# Fitting a minibinder to an ISL3 family transposase

This site on an ISL3 family transposase from Ligilactobacillus murinus mixes two kinds of chemistry. Its helices and strands carry nonpolar side chains, while the neighboring loops carry acidic and other polar groups. Burying nonpolar surface is generally favorable, but taking water from a polar group is costly unless it finds a new partner. A binder has to balance the two.

The target sequence is: MTSLNYTTNIIDSTVKSCLNYHDPHLIFDDEPYKDTLRGTKYLLFPATVYFLPQELADFRCYNCGFISFYRNGFTPMHLIKVPSVNSTYQTAIAARSARIRCRNCNSTQKAFS

We start from this 69-residue minibinder: QSEERAIKILLSFFRILIEDGLFTRKNEKIFDRFVEFLKKNGFEQFRAPLDDLEREIRKALEDEEEDEQ

A model of the two together, with the target as the first chain:
């Protein structure tokens, strides 16, 4: 499996410290941006959630219990709200999660904490 | 590269906070750690923007106490 938890992690660790969100599965993709969604002003940090290698070694298909998978893209974007650091913007992580597909039953599953 | 991207993420984050008057003392220690990392690891191409940002941070912290209501 590719693109797993990596040593840009000093920089990622600093971003995670600013946001008080310490998920090792998560890697930030791009610069934060402002957006207004349903009247709420957000400061959004685009990120991707991956599987850790050691998790995949022990991972079992939720549907059939099989132990072999291949990569299957990413979920749609979703928001992970974090404590706001100010009164103007709700701070959130705009995340997508890696998906894997069971080689036996073809069901898909996503990475999460 | 992913390291340069991560550096740009943090620069952009701090710049947004400063420009909108949202930088607080909570963020100052983290910014200092980030600057220290860049200097130690040879990312000298970011030195000038960091110096500019440090000056802006000092101003923002001085203004923060007027706006904390």
């Amino acid at each position: 499996m590719t693109s797993l938890n990596y040593t840009t992690n000093i920089i990622d660790s600093t971003v995670k410290s600013c946001l008080n969100y310490h998920d090792p599965h998560l890697i930030f993709d791009d610069e934060p941006y402002k957006d207004t969604l349903r009247g709420t002003k957000y400061l959004l940090f685009p990120a991707t959630v991956y599987f850790l290698p050691q998790e995949l070694a022990d991972f079992r298909c939720y549907n059939c219990g099989f132990i072999s998978f291949y990569r299957n893209g990413f979920t749609p974007m979703h928001l992970i709200k974090v404590p706001s650091v100010n009164s103007t913007y709700q701070t959130a992580i705009a995340a997508r999660s890696a998906r894997i597909r069971c080689r036996n039953c073809n069901s898909t599953q996503k990475a999460f904490s | 590269q992913s390291e340069e991207r991560a550096i740009k993420i943090l620069l952009s984050f701090f710049r947004i906070l400063i420009e909108d008057g949202l930088f607080t003392r909570k963020n100052e220690k983290i910014f200092d750690r980030f600057v220290e990392f860049l200097k130690k690891n040879g990312f000298e191409q970011f030195r000038a923007p960091l110096d500019d940002l440090e000056r802006e941070i000092r101003k923002a912290l001085e203004d923060e106490e007027e706006d904390e209501q």

All structures and effects on binding here are computed predictions, not measurements. Each mutant is made from, and compared with, the best design so far, which we call the reference. Replacements are always in the binder.

## 1. R33K

Against the starting reference, R33K roughly ties on predicted affinity. The replacement keeps a positive charge in the binder's second helix. Neither design can be placed reliably on the target, so there are no contacts to compare, and Arg33 stays.

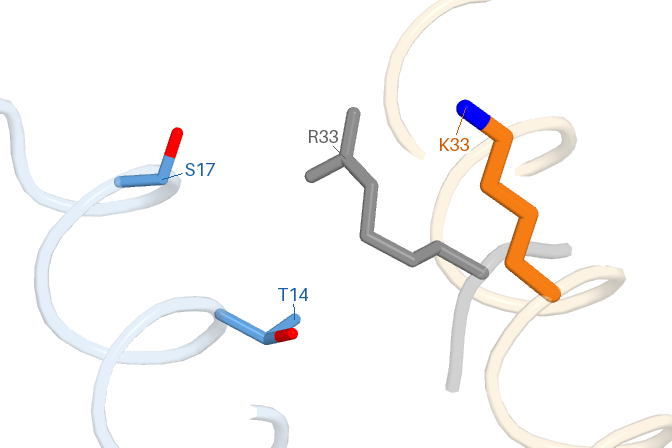
R33K is shown with the old side chain in gray, the new one in orange, and target Thr14 and Ser17 in blue. Each close-up shows one of several predicted models, with close polar atoms joined by dashes; the text counts only contacts that most of the models share.

## 2. K8R and F13Y

Together, K8R and F13Y are predicted to strengthen binding. The binder now takes a defined position, with both new side chains reaching the target from its first helix. Arg8 forms salt bridges with target Asp30 and Glu31, and Tyr13 rests against target Cys18, Leu43 and Phe45.

Arginine's broad charged group suits neighboring carboxylates, and tyrosine keeps an aromatic face for the nonpolar patch while adding a hydroxyl. We cannot divide the credit between them. This mutant becomes the reference.

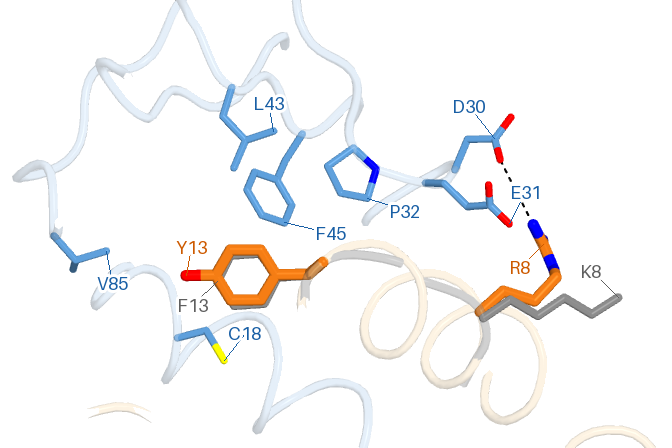
K8R and F13Y appear with target residues including Cys18, Asp30, Glu31, Leu43 and Phe45.

## 3. L22S

With L22S, predicted affinity stays about level. Leu22, in a binder loop, lies against target Asn86, Thr88 and Tyr89. The smaller serine reaches only Asn86, but hydrogen-bonds to it. Elsewhere, binder Asp20 loses its hydrogen bond to target Tyr89, while binder Phe37 and Phe43 pick up target Thr7. Gains and losses may cancel, and the reference stands.

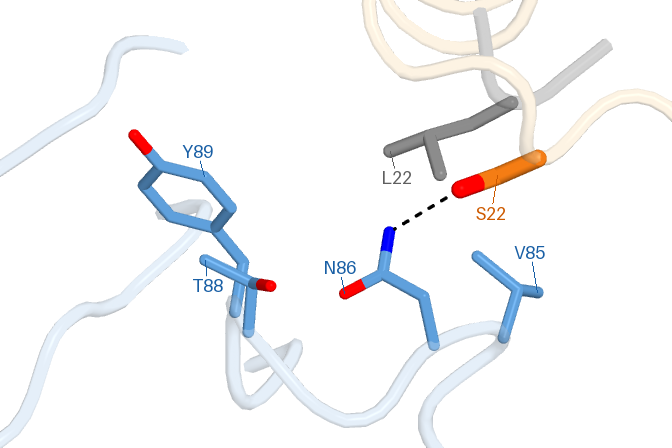
L22S is shown beside target Val85, Asn86, Thr88 and Tyr89.

## 4. I9T, S12D, L22F and F34N

The combination of I9T, S12D, L22F and F34N makes the modelled binder far less sticky toward the target, with no dependable placement. In the reference, binder Ile9 contacts target Val15, Phe28, Asp30 and Phe45, and binder Phe34 covers target Ile11. Both positions become polar.

S12D also puts a negative charge beside target Glu31, and L22F adds bulk near target Tyr89. Any of these could contribute, and none is kept.

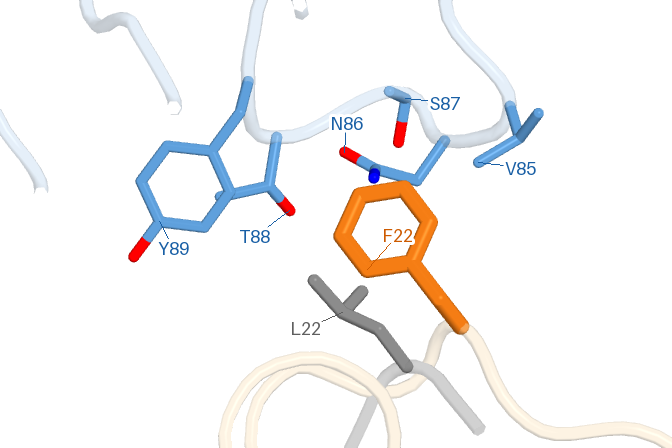
L22F is laid onto the earlier design's pose, near target residues Val85 through Tyr89.

## 5. I9F and F34W

I9F with F34W is predicted to give a far poorer binder. Both side chains stay hydrophobic but grow, and the complex loses its defined arrangement. There may be too little room for a ring between target Val15 and Phe45, or for tryptophan against target Ile11. The reference keeps Ile9 and Phe34.

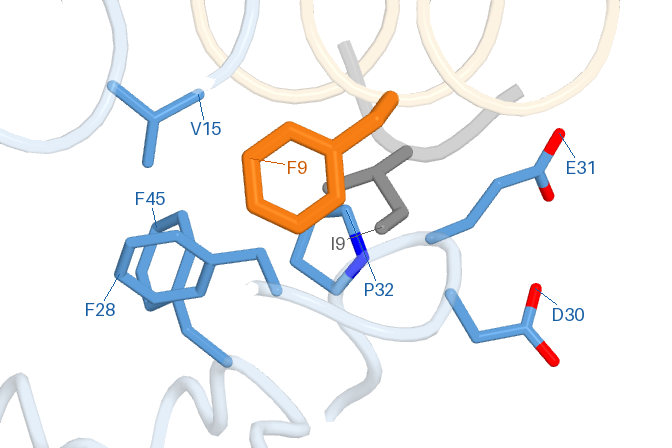
I9F is shown among target Val15, Phe28, Asp30, Glu31, Pro32 and Phe45.

## 6. R5F and L22M

With R5F and L22M, the predicted hold on the target is far looser. Binder Arg5, in the first helix, hydrogen-bonds to the backbone of target Phe28 and lies along target Asp29, whereas the mutant has no reliable position. Phenylalanine offers neither a side-chain donor nor a positive charge, which may explain the loss, although the loop methionine could also matter. Both are discarded.

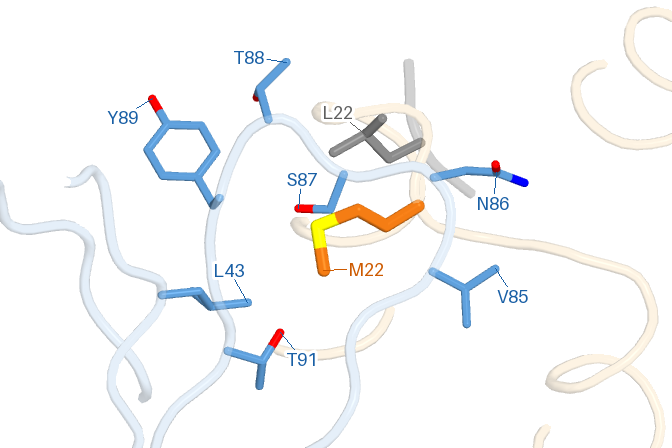
L22M appears with target residues including Leu43, Asn86, Thr88 and Tyr89.

## 7. R8M

Against the reference, R8M loses heavily on predicted affinity. Methionine is long like arginine but uncharged, so it cannot form the salt bridges to target Asp30 and Glu31, and the binder no longer settles in one place. This single replacement suggests that arginine's charged end helps position the first helix. Arg8 stays.

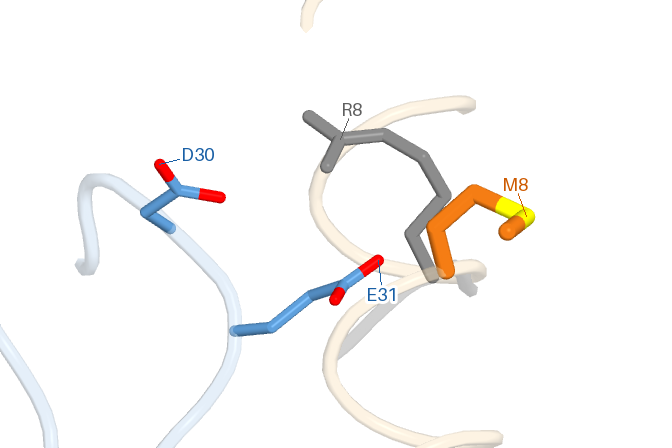
R8M is laid onto the earlier design's pose beside target Asp30 and Glu31.

## 8. E3R and R8F

E3R and R8F together are predicted to weaken binding greatly, leaving its geometry uncertain. E3R reverses the charge of a first-helix residue that only grazes target Ile11, while R8F removes the salt bridges to the target's acidic loop. Given R8M, losing binder Arg8 may be explanation enough. Neither replacement is retained.

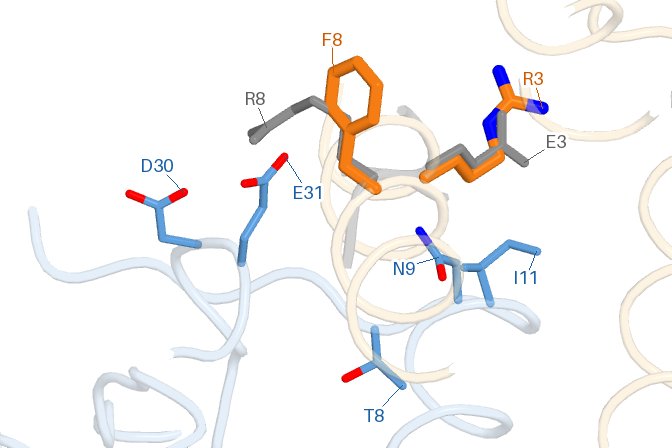
E3R and R8F are shown with target Thr8, Asn9, Ile11, Asp30 and Glu31.

## 9. L22T

With L22T, predicted affinity goes down. Threonine keeps contact with target Asn86 but gives up Thr88 and Tyr89, and binder Asp20 again loses its hydrogen bond to target Tyr89. Unlike serine, threonine makes no compensating hydrogen bond, which may be why it fares worse. The reference is unchanged.

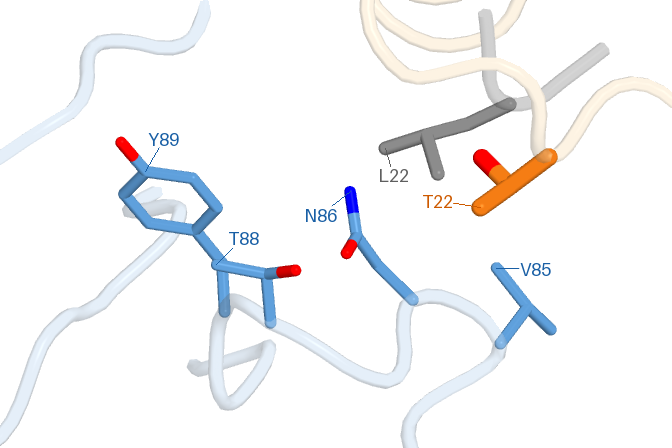
L22T is shown next to target Val85, Asn86, Thr88 and Tyr89.

## 10. I16M

I16M is expected to make the binder far less sticky toward the target. Ile16, in the binder's first helix, leans on target Leu43, and with methionine no trustworthy arrangement emerges. Both residues are nonpolar, so shape probably matters: a flexible, unbranched chain may be a poor substitute for compact isoleucine. Ile16 stays.

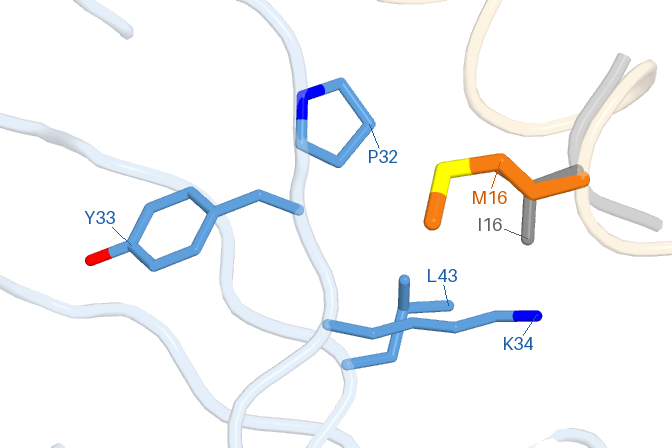
I16M appears with target Pro32, Tyr33, Lys34 and Leu43.

## 11. F37T

F37T is predicted to give a better binder. Phe37, in the binder's second helix, touches target Ile10 and Ile11, whereas threonine touches only Ile10. Binder Ser12 also loses target Pro32, and binder Phe34 loses target Ile11. These losses do not explain the improvement, though removing a bulky ring might ease the fit. This mutant becomes the reference.

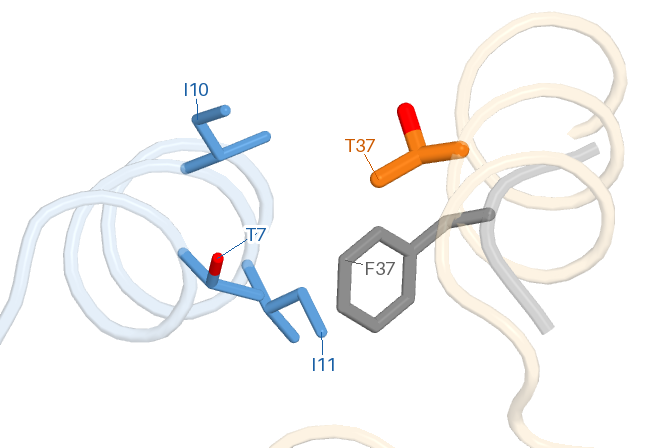
F37T is shown beside target Thr7, Ile10 and Ile11.

## 12. R5Y and F43V

With R5Y and F43V, the computed hold is far looser, and the binder's position becomes uncertain. R5Y removes a positive charge next to target Asp29. F43V shrinks a binder loop residue that covers target Thr7 and Ile11. An aromatic residue at binder position 5 again accompanies a large loss, but again it is not tested alone. Neither change is kept.

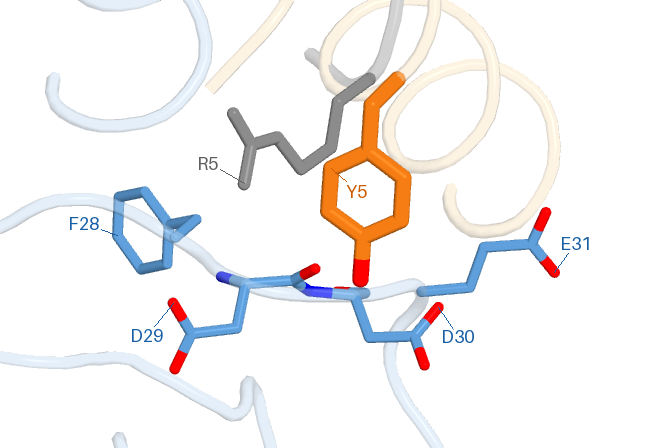
R5Y is laid onto the earlier design's pose, near target residues Phe28 through Glu31.

## 13. E3M, R8Q, L10M and S12A

The mutant with E3M, R8Q, L10M and S12A loses by a wide margin on predicted affinity. All four lie in the binder's first helix. Met3 gives up glutamate's hydrogen bond to target Thr8 and touches target Thr7 and Ile11. Met10 trades target Thr14 for Cys18, and Ala12 adds target Pro32.

Gln8 only brushes target Glu31, as Arg8 does in the current reference, though the lost charge could still matter at a distance. The contacts identify no single cause, and the reference stands.

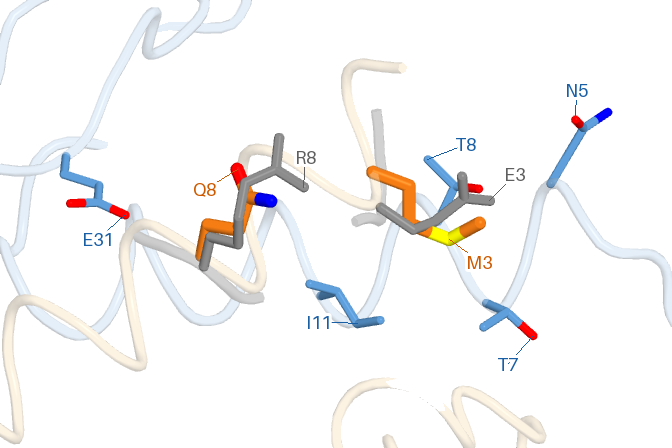
E3M and R8Q appear with target Asn5, Thr7, Thr8, Ile11 and Glu31.

## 14. Y13F and R47K

Y13F with R47K is predicted to weaken binding sharply. Without its hydroxyl, the binder's ring keeps target Leu43 and Phe45 but exchanges Cys18 for Val85. Binder position 47, in the third helix, has no consistent target contact in either form. Y13F is therefore the likelier cause, though it is not isolated. Both are dropped.

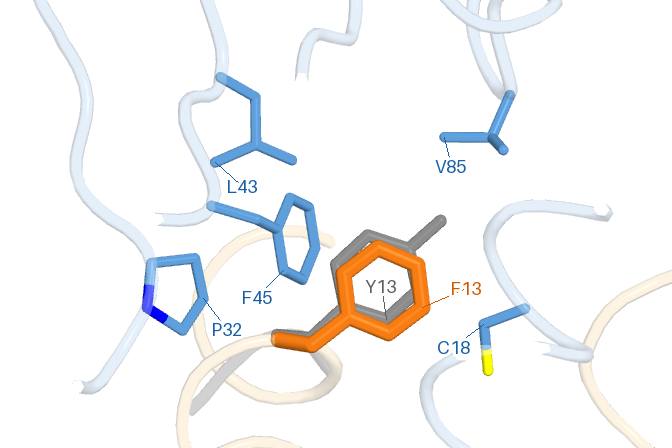
Y13F is shown among target Cys18, Pro32, Leu43, Phe45 and Val85.

## 15. E3L, A6L, L22E and K26R

With E3L, A6L, L22E and K26R, predicted affinity goes up. Binder Leu3 forgoes the hydrogen bond to target Thr8 and lies against target Leu4, Thr7 and Ile11. Binder Leu6 extends alanine's contact with target Ile11 to Asp12. Both plausibly bury more of the target helix.

Binder Glu22 keeps target Asn86, leaves Thr88 and Tyr89, and hydrogen-bonds to Ser87. Binder Arg26 bonds to the backbone of target Ser17, where lysine has no lasting partner. Elsewhere, binder Phe34 regains target Ile11, while binder Asp20 loses its bond to target Tyr89. The credit belongs to the whole set, which forms the new reference.

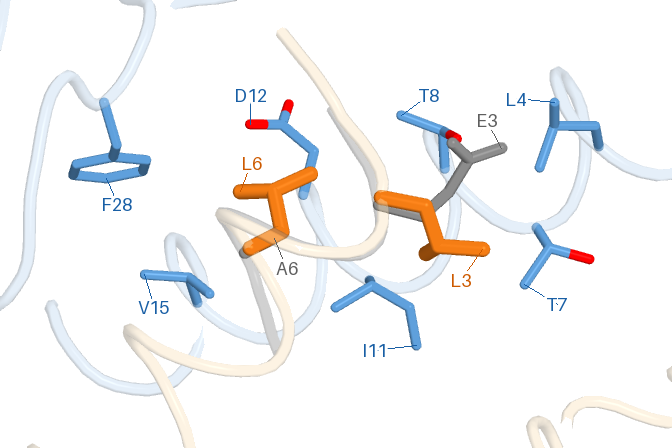
E3L and A6L appear with target residues including Leu4, Thr7, Ile11 and Asp12.

## 16. S2R

S2R leaves the modelled binder about as sticky as before. Near the binder's N-terminus, arginine reaches target Thr8, whereas serine has no regular contact, and binder Leu6 gains target Phe28. However, binder Gln1 loses target Ile27 and its hydrogen bonds to target Asp12 and the Phe28 backbone. The exchange appears roughly even, and Ser2 stays.

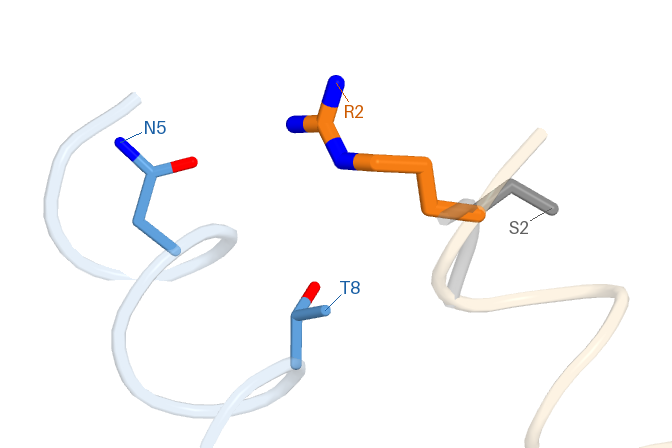
S2R is shown near target Asn5 and Thr8.

## 17. V35A

V35A is predicted to make a better binder. Neither side chain at this second-helix position consistently touches the target. Elsewhere, binder Leu6 gains target Phe28 and binder Ile9 gains target Val15, while binder Phe14 loses target Cys18. The effect is presumably indirect: alanine favors helices more than valine does, and its smaller size may let the helices settle differently. This mutant becomes the reference.

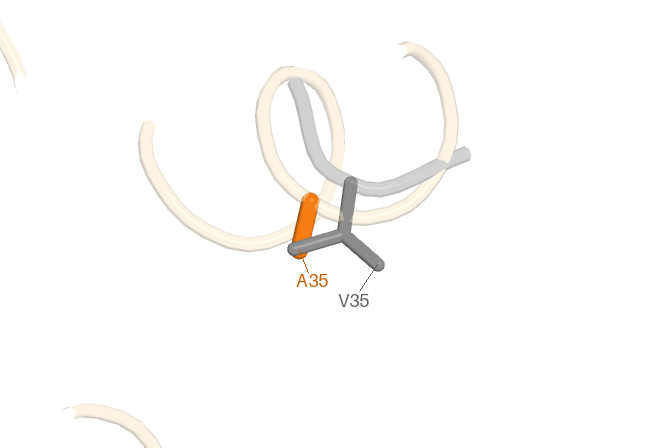
V35A is shown with no target residue close enough to be drawn.

## 18. I7R and D20E

With I7R and D20E, the predicted hold is far looser, and no clear binding geometry remains. Binder Ile7 only skims target Ile11, but arginine would bring a charge near that nonpolar surface. Binder Asp20 forms a salt bridge with target Lys34, which the longer glutamate might misalign. Either could be responsible, and neither is kept.

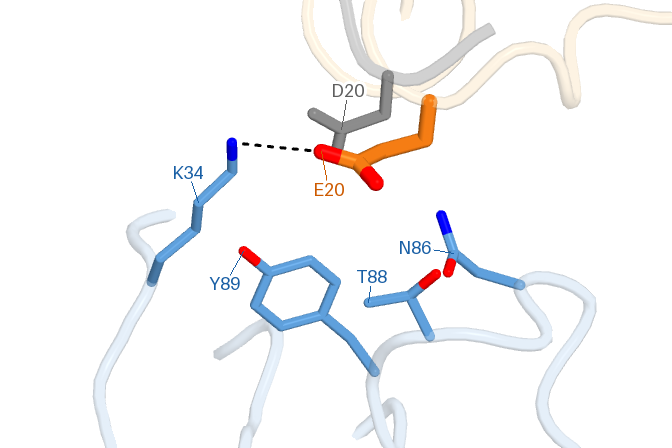
D20E appears with target Lys34, Asn86, Thr88 and Tyr89.

## 19. Y13L and D20T

Against the reference, Y13L with D20T loses heavily on predicted affinity. Binder Leu13 keeps target Cys18 but no longer reaches Leu43 or Phe45. Binder Thr20 touches target Asn86, Thr88 and Tyr89 but lacks the salt bridge to Lys34. Lost aromatic packing and lost charge pairing may both contribute, and the reference stands.

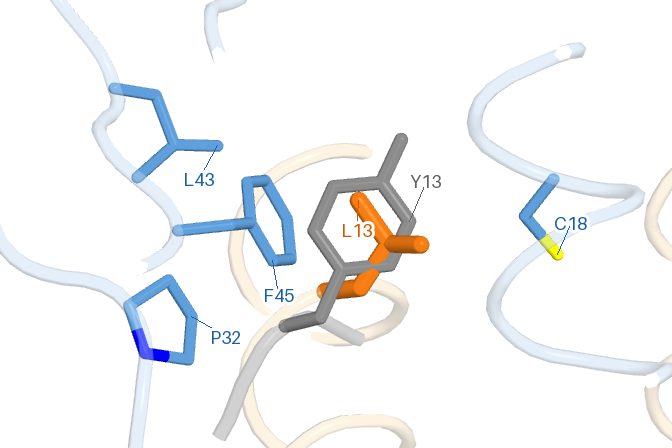
Y13L is shown with target Cys18, Pro32, Leu43 and Phe45.

## What this target asks of a binder

The best design is mutant 17, predicted to bind far better than the start and with a confidently modelled interface. It carries E3L, A6L, K8R, F13Y, L22E, K26R, V35A and F37T.

Its sequence is: QSLERLIRILLSYFRILIEDGEFTRRNEKIFDRFAETLKKNGFEQFRAPLDDLEREIRKALEDEEEDEQ

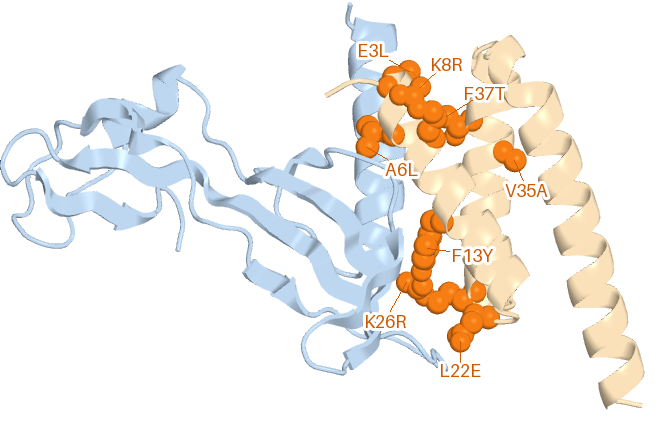
The final complex is shown with the target in pale blue, the binder in pale orange, and side chains that differ from the start as orange spheres.

The predictions favor an interface carried by a nonpolar face of the binder's first helix. Its Leu3, Leu6 and Leu10 cover the target's helical surface around Ile11 and Val15. Its Ile9 and Ile16 supply compact branched shapes against target Phe45 and Leu43, and its Tyr13 spans both of those and target Cys18.

Around this face, the predictions favor complementary polar groups: arginine at binder positions 5 and 8 beside the target's acidic loop, and aspartate at position 20 opposite target Lys34. Binder position 22 accepts leucine or a polar residue that hydrogen-bonds to the facing target loop. In the binder's second helix, the smaller Ala35 and Thr37 are each favored in their own right.

The clearest changes to avoid are methionine in place of binder Arg8 or Ile16 and, less severely, threonine at position 22. Evidence from combined replacements, which is less certain, also argues against replacing binder Tyr13, putting an aromatic ring at position 5, or making positions 9 and 34 polar or bulkier.